Fitting a nanobody to a DUF3168 protein

A surface that mixes charged and greasy groups poses a chemical problem: covering hydrophobic side chains pays, but polar neighbours that lose their water need new partners. This site on a DUF3168 domain-containing protein is such a surface, with acidic and nonpolar residues spread over helices and loops.

The target sequence is: MADIEAVLAPWLESRFDVFSASETPADLEDSLPMIRVERGGGGDGRFSLHPQVYVDVFAATADEARTLSNSVRDALVFLRGPVNGAVVREVRCDAGPSRQPWANETIYRRGATYTVSLRPA

The starting binder, a nanobody, is: QVQLQESGGGLVQAGGSLRLSCAASGITLSIHRVAWYRQTPGKQRERIAIILGGGLAFYVDSVKGRFTISRDDAKNTMYLQMNSLIPEDTAVYYCNLQEIISSGAEFFWGRGTQVTVSS

Backbone model:
């Protein structure tokens, strides 16, 4: 099974010229805007061809977070083909970008949820 | 070695315009994230504009509609067009280049150029 975080984060970095990783960095305000890609925690730890992923956009302004998160959604839902060692068949947006709270009130967060369908290896 | 050099600052009357330039050497702007910051005495540097991949540019509210960030990859130079200037825009302006690394982003800074807007 492909590590969906390792598949998507580098693709998002290259597409948008933003830092993307599975965890926020210690000094997040110095990496804004940033995209976090986190595999959904609801799996049973078994191989899946339909991983769920959470994609958060962190930004310095509300408009930046909104615009970048919408652009990320648009790019992901049309993503098809080989990506960093995996082959993506389809990306479905399960929950569109919406504002989420963050402990540091100067940082704006918008989170979305996707299901990524992969071709078998 | 990376060097960033700002130019185009100076004294301008309120309502006027300036275009700041930032020439880069030792690094290629087209493969990096670029931004403009400004700083007034006693305050922290504020990112006022950033340009990302895919043609995305973002501005803080105080400059939106008045300032435009751009880059000319053939000249390895980025610009900040500043229109409708007001005295509150008085600051040292820094160009900033950001390299994405495994732990976040690494920042490279120019030396800064003073912009003074008279009322």
């Amino acid at each position: 099974m492909a590590d969906i975080e390792a598949v998507l984060a580098p693709w998002l970095e290259s597409r948008f010229d933003v830092f993307s990783a599975s965890e926020t960095p210690a000094d997040l305000e110095d990496s804004l805007p940033m995209i976090r890609v986190e595999r959904g925690g609801g799996g049973d730890g078994r191989f899946s061809l339909h991983p769920q992923v959470y994609v958060d956009v962190f930004a310095a302004t509300a408009d930046e977070a909104r615009t970048l998160s919408n652009s990320v959604r648009d790019a992901l839902v049309f993503l098809r083909g080989p990506v960093n060692g995996a082959v993506v068949r389809e990306v479905r947006c399960d929950a569109g970008p919406s504002r989420q709270p963050w402990a540091n009130e100067t940082i704006y967060r918008r989170g979305a949820t996707y299901t990524v369908s992969l071709r078998p290896a | 070695q990376v060097q960033l050099q700002e130019s185009g600052g100076g004294l301008v009357q309120a309502g006027g315009s300036l275009r700041l330039s930032c020439a880069a050497s030792g690094i290629t702007l087209s493969i990096h994230r670029v931004a403009w910051y400004r700083q007034t005495p006693g305050k922290q540097r504020e990112r006022i504009a950033i340009i990302l991949g895919g043609g995305l540019a973002f501005y803080v509210d105080s400059v939106k509609g008045r300032f435009t960030i751009s880059r000319d990859d053939a000249k390895n130079t980025m610009y900040l067009q500043m229109n409708s200037l007001i005295p509150e825009d008085t600051a040292v302006y820094y160009c900033n280049l950001q390299e994405i690394i495994s732990s976040g982003a690494e920042f490279f800074w120019g030396r800064g150029t003073q912009v003074t807007v008279s009322s």

Numbering runs sequentially along each chain, not by an antibody scheme. All structures and outcomes here come from computation, not experiment. Each candidate is built on the baseline, the best design so far, and compared with it.

In CDR1, the binder's R33 rests against target D17 and hydrogen bonds to the backbone of target L32 and P33. How does R33->Y change affinity?

Prediction: it probably lowers it. No reliable bound structure emerges. A rigid ring may fit poorly where the flexible arginine lies, so the baseline stands.

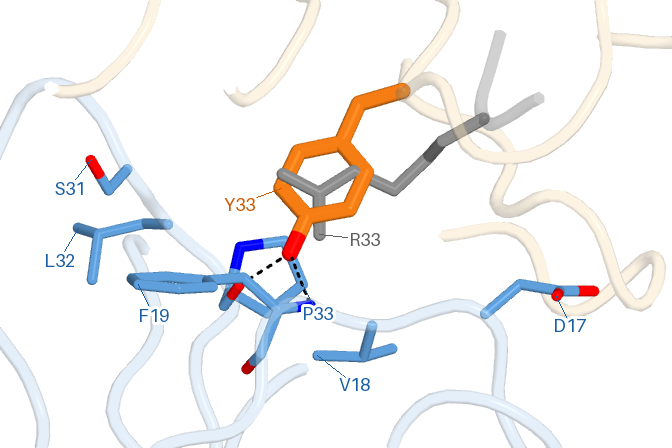
R33->Y near target D17, L32 and P33, with the old side chain gray, the new one orange and target residues blue. Only one of the repeated predictions is pictured each time, with dashes for its possible hydrogen bonds; the description keeps to bonds found in a majority of the models.

In CDR3, S102 grazes target F19 and F107 lies against target D30. Is a candidate with S102->D and F107->Y likely to gain or lose affinity?

Prediction: likely to lose it. The model cannot place this binder with confidence. An extra carboxylate may be unwelcome on an acidic surface, but either change could be responsible. Neither is kept.

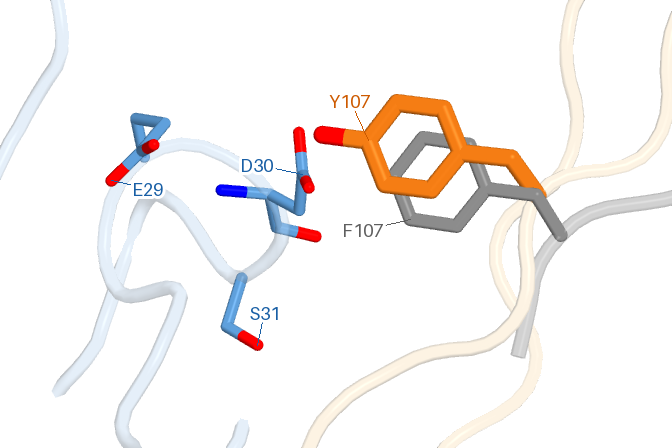
F107->Y beside target E29, D30 and S31.

G104, also in CDR3, brushes target F19 and S31. Does G104->L make a weaker or stronger partner?

Prediction: weaker, it appears. The binding geometry becomes uncertain, perhaps because the loop needs glycine's flexibility or small size. Glycine stays.

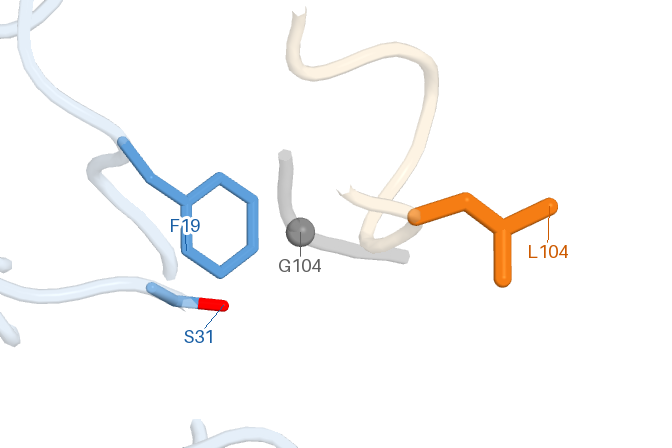
G104->L with target F19 and S31.

In CDR1, I31 has no consistent target contact, while R33 meets target D17, L32 and P33. Would you expect I31->T with R33->G to destabilise the complex?

Prediction: no, the complex is likely stabilised. T31 and G33 only skim target D17, and framework R47 loses its hydrogen bond to the target's L32 backbone. These contacts do not explain the gain. Less bulk may let the loop settle, which would fit the tyrosine result, though the two changes cannot be separated. Both enter the baseline.

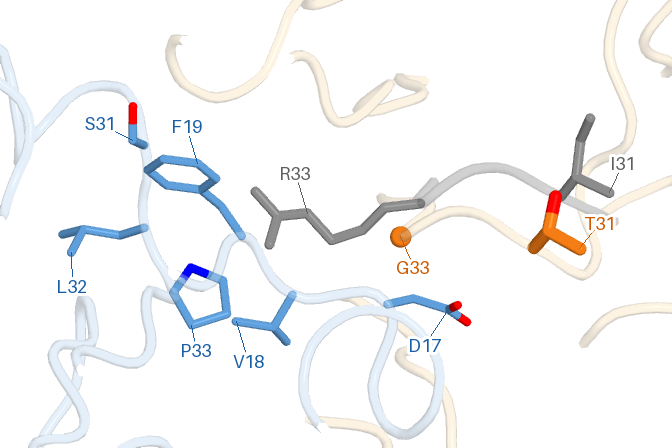
R33->G and I31->T around target D17, L32 and P33.

The binder's H32 lightly touches target D17, and G53 in CDR2 uses its backbone to hydrogen bond with target D17 and the backbone of target F16. Do H32->L and G53->V make the binder stick better?

Prediction: no, binding becomes much worse. No convincing complex forms in the model. A branched side chain could obstruct the close backbone approach at 53, although the leucine may contribute. Both are dropped.

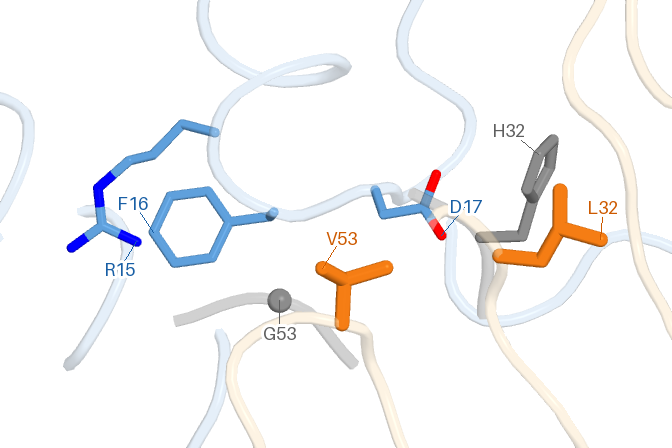
G53->V and H32->L near target R15, F16 and D17.

A105 in CDR3 just reaches target S31. What does A105->V do to affinity?

Prediction: it probably raises it. Valine packs against both F19 and S31 of the target, so its extra methyl groups plausibly fill space beside the aromatic ring. V105 joins the baseline.

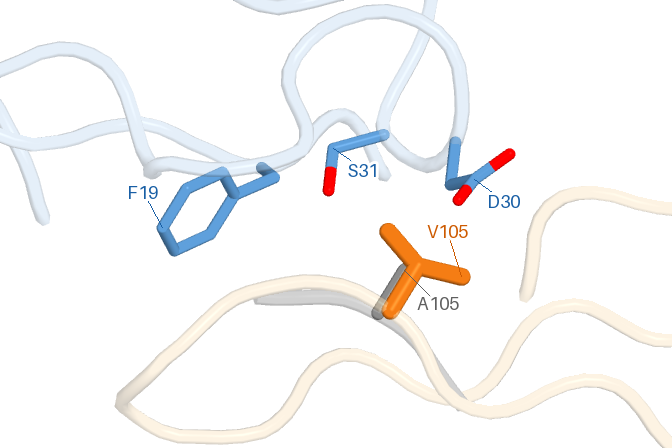
A105->V with target F19, D30 and S31.

G54 in CDR2 makes glancing contact with target R15, and I100 in CDR3 sits against target E13, D17, V18 and F19. Should G54->L with I100->A gain or lose affinity?

Prediction: likely neither; affinity probably holds. L54 now covers target R15 and F16, while A100 retains only target E13 and F19. A gain in one loop may cancel a loss in the other. The baseline is unchanged.

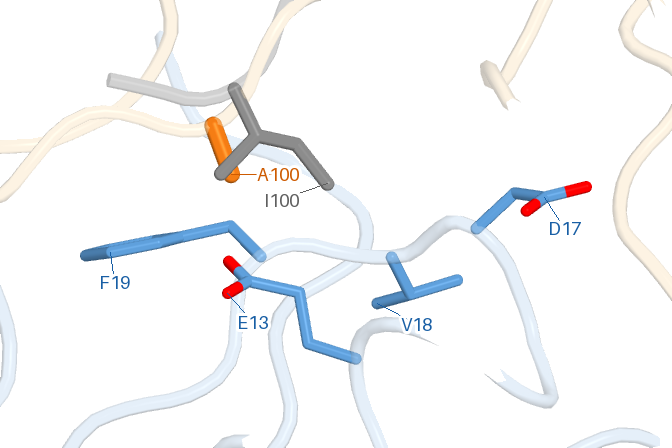
I100->A facing target E13, D17, V18 and F19.

G53 holds target F16 and D17 through backbone hydrogen bonds. Is the G53->H candidate a weaker or stronger partner?

Prediction: much weaker, it appears. Histidine leans on target R15, F16 and D17, but the hydrogen bonds disappear. The ring seems to hold the chains apart, and its packing is poor compensation. G53 remains.

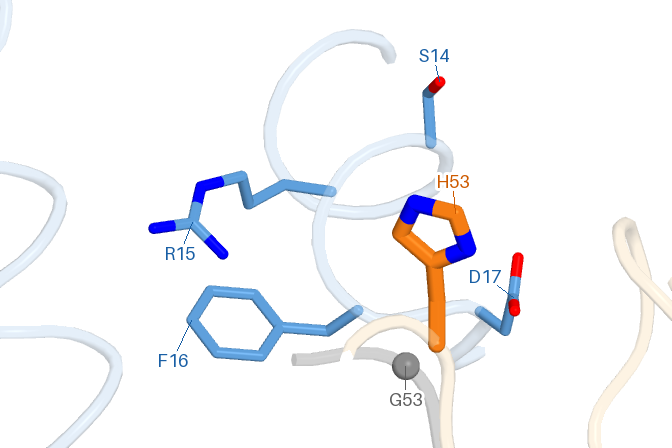
G53->H beside target R15, F16 and D17.

Glutamine is polar and flexible. Would G53->Q, at the same backbone contact with target F16 and D17, destabilise the complex?

Prediction: yes, probably severely. The model finds no dependable arrangement, and the change is discarded. With branched, aromatic and flexible replacements all faring badly, the likely requirement is glycine's lack of a side chain or its backbone freedom.

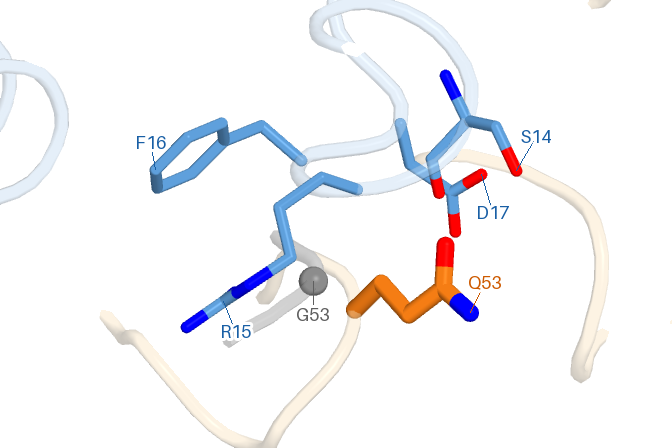
G53->Q beside target R15, F16 and D17.

I100 contacts target E13, D17, V18 and F19, with S102 at the edge of target F19. Do I100->L and S102->Y improve the grip?

Prediction: no, they make binding worse. Leucine meets the same residues as isoleucine, and tyrosine still only grazes target F19. The contacts offer no clear explanation, and the baseline stays.

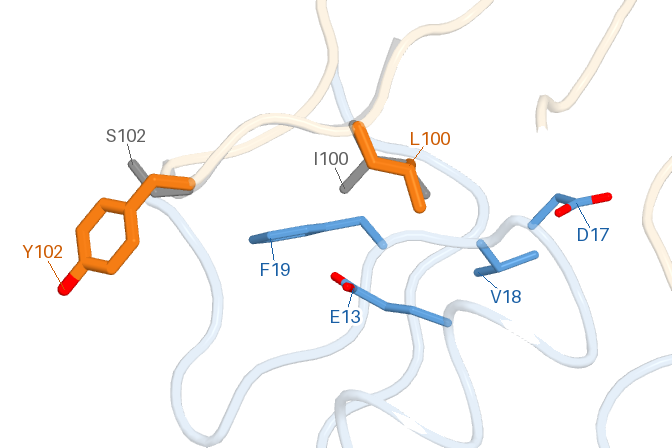
I100->L and S102->Y near target E13, D17, V18 and F19.

F58 in CDR2 lies on a target helix at E64 and T67, while I100 covers target E13 and D17 through F19. How do F58->Y and I100->S affect affinity?

Prediction: they probably lower it sharply. The binder's placement is no longer trustworthy. Serine offers little nonpolar surface, and tyrosine's hydroxyl may be hard to accommodate against the helix. Either could matter, and neither is retained.

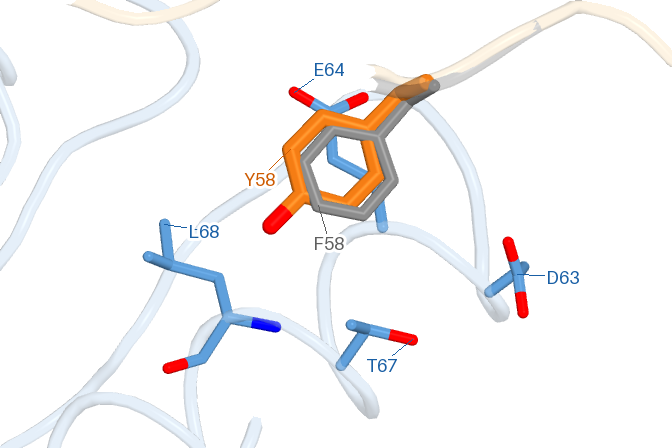
F58->Y laid onto the earlier design's pose, with target D63, E64, T67 and L68.

G54 skims target R15, and I100 rests on target E13, D17, V18 and F19. Is G54->L with I100->K likely to gain or lose affinity?

Prediction: likely to gain it. L54 packs on target R15 and F16. K100 lies along target E13, V18 and F19 and hydrogen bonds to the E13 backbone, while the binder's G33 gains a backbone hydrogen bond with target D17. The earlier pairing with alanine only broke even, so lysine is the better companion for L54, perhaps because it combines a long nonpolar stem with a positive tip near acidic residues. Both changes carry forward.

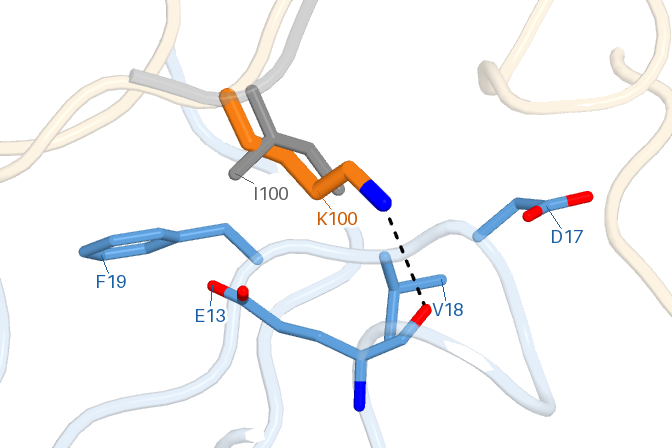
I100->K with target E13, D17, V18 and F19.

In CDR3, S103 brushes target F19 and P25, and G104 brushes target F19 and S31. Do S103->L and G104->V make a weaker or stronger partner?

Prediction: weaker, it appears. Neither new residue keeps steady contact, and K100 loses its hydrogen bond to target E13. As with leucine at 104, added bulk may reshape the loop. The baseline holds.

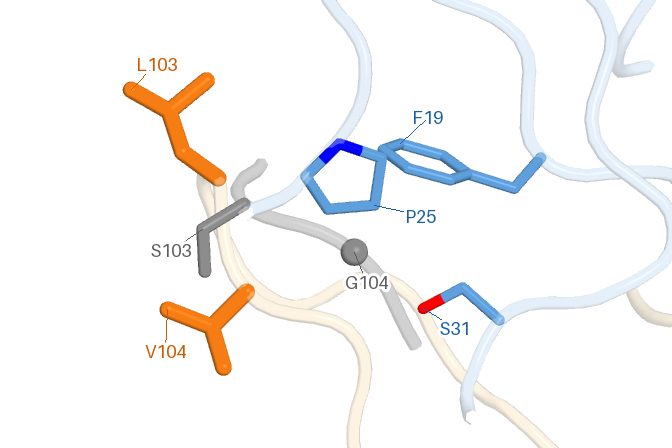
S103->L and G104->V near target F19, P25 and S31.

The binder's L54 covers target R15 and F16. Would you expect L54->K to destabilise the complex?

Prediction: yes, probably by a lot. Lysine still touches target R15 but brings a like charge close to it and loses target F16. K100's hydrogen bond to target E13 also goes. Repulsion and lost hydrophobic packing are the likely causes, and L54 stays.

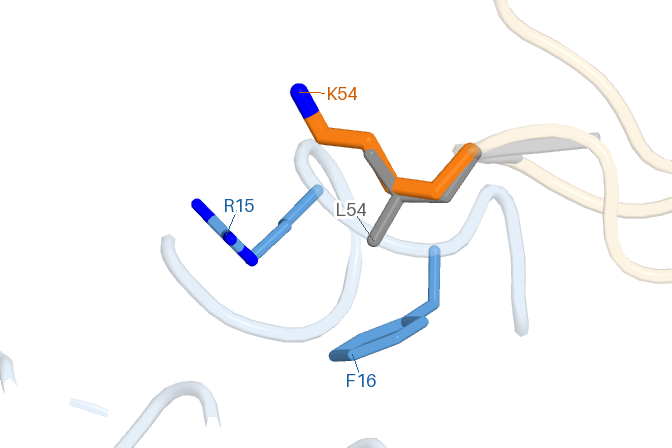
L54->K next to target R15 and F16.

In the current baseline, F107 makes only faint contact with target D30. Does F107->H help the binder stick?

Prediction: yes, it improves binding. Histidine hydrogen bonds to the target's D30 backbone, which a phenyl ring cannot do. K100's bond to target E13 is lost here too, so that bond seems dispensable. H107 enters the baseline.

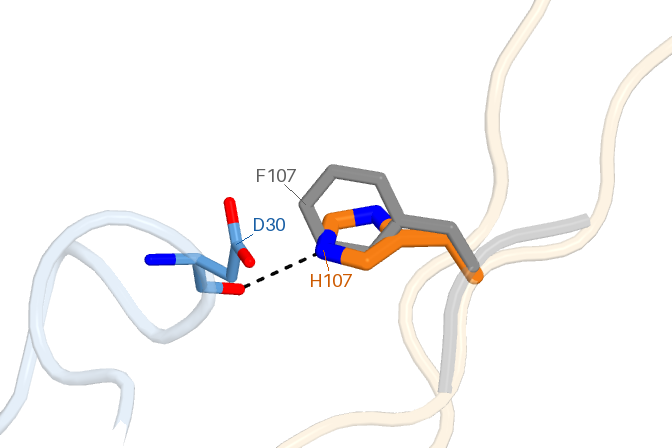
F107->H beside target D30.

In CDR3, I101 grazes target F19, while V105 packs on target F19 and S31 and hydrogen bonds to S31 through its backbone. How do I101->V and V105->F change affinity?

Prediction: they probably lower it. F105 extends its packing to target P25, and the binder's L52 picks up target L68. However, the hydrogen bond to target S31 disappears, V101 has no stable contact, and K100 comes off target E13 and V18. The larger ring may displace the loop, though its effect is not isolated. Both changes are dropped.

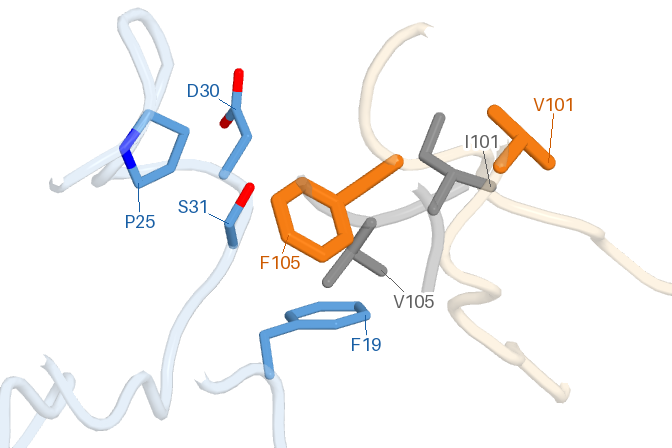
V105->F and I101->V near target F19, P25, D30 and S31.

The best design overall carries I31->T, R33->G, G54->L, I100->K, A105->V and F107->H. It is predicted to bind far better than the start, with a confidently modelled interface.

Its sequence is: QVQLQESGGGLVQAGGSLRLSCAASGITLSTHGVAWYRQTPGKQRERIAIILGLGLAFYVDSVKGRFTISRDDAKNTMYLQMNSLIPEDTAVYYCNLQEKISSGVEHFWGRGTQVTVSS

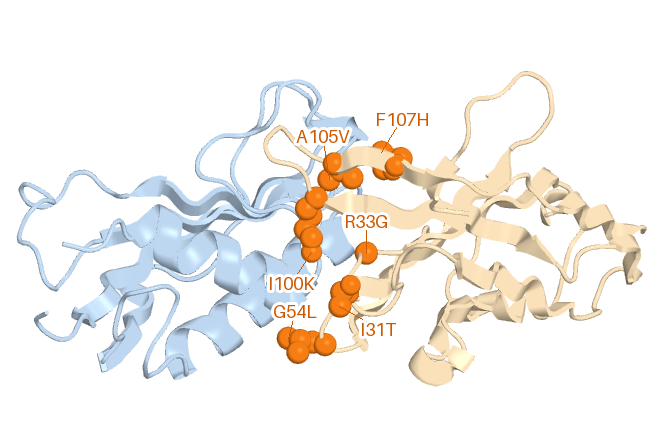
The final complex, with the target pale blue, the binder pale orange and side chains that differ from the start as orange spheres.

For this target, the predictions favor close backbone contact at F16 and D17, supplied by binder glycines at 53 and 33, with hydrophobic packing around it. The binder's L54 and L56 cover target F16, L52 meets target V18 and P33, and F58 rests on target E64 and T67. Framework charges pair with their opposites: binder R47 with target E64, K64 with target D63, and R71 with target D17. These salt bridges, L52 and L56 are never varied, so their importance is inferred from the structure.

In CDR3, the predictions favor a long lysine at 100 across target E13, V18 and F19, a compact valine at 105 against target F19 and S31, and a hydrogen-bonding histidine at 107 for the target's D30 backbone. They argue most strongly against a side chain at binder position 53 and a positive charge at 54, beside target R15. Tyrosine at 33 and added bulk at 104 are also disfavored, as, less certainly, are larger residues at 102, 103 and 105.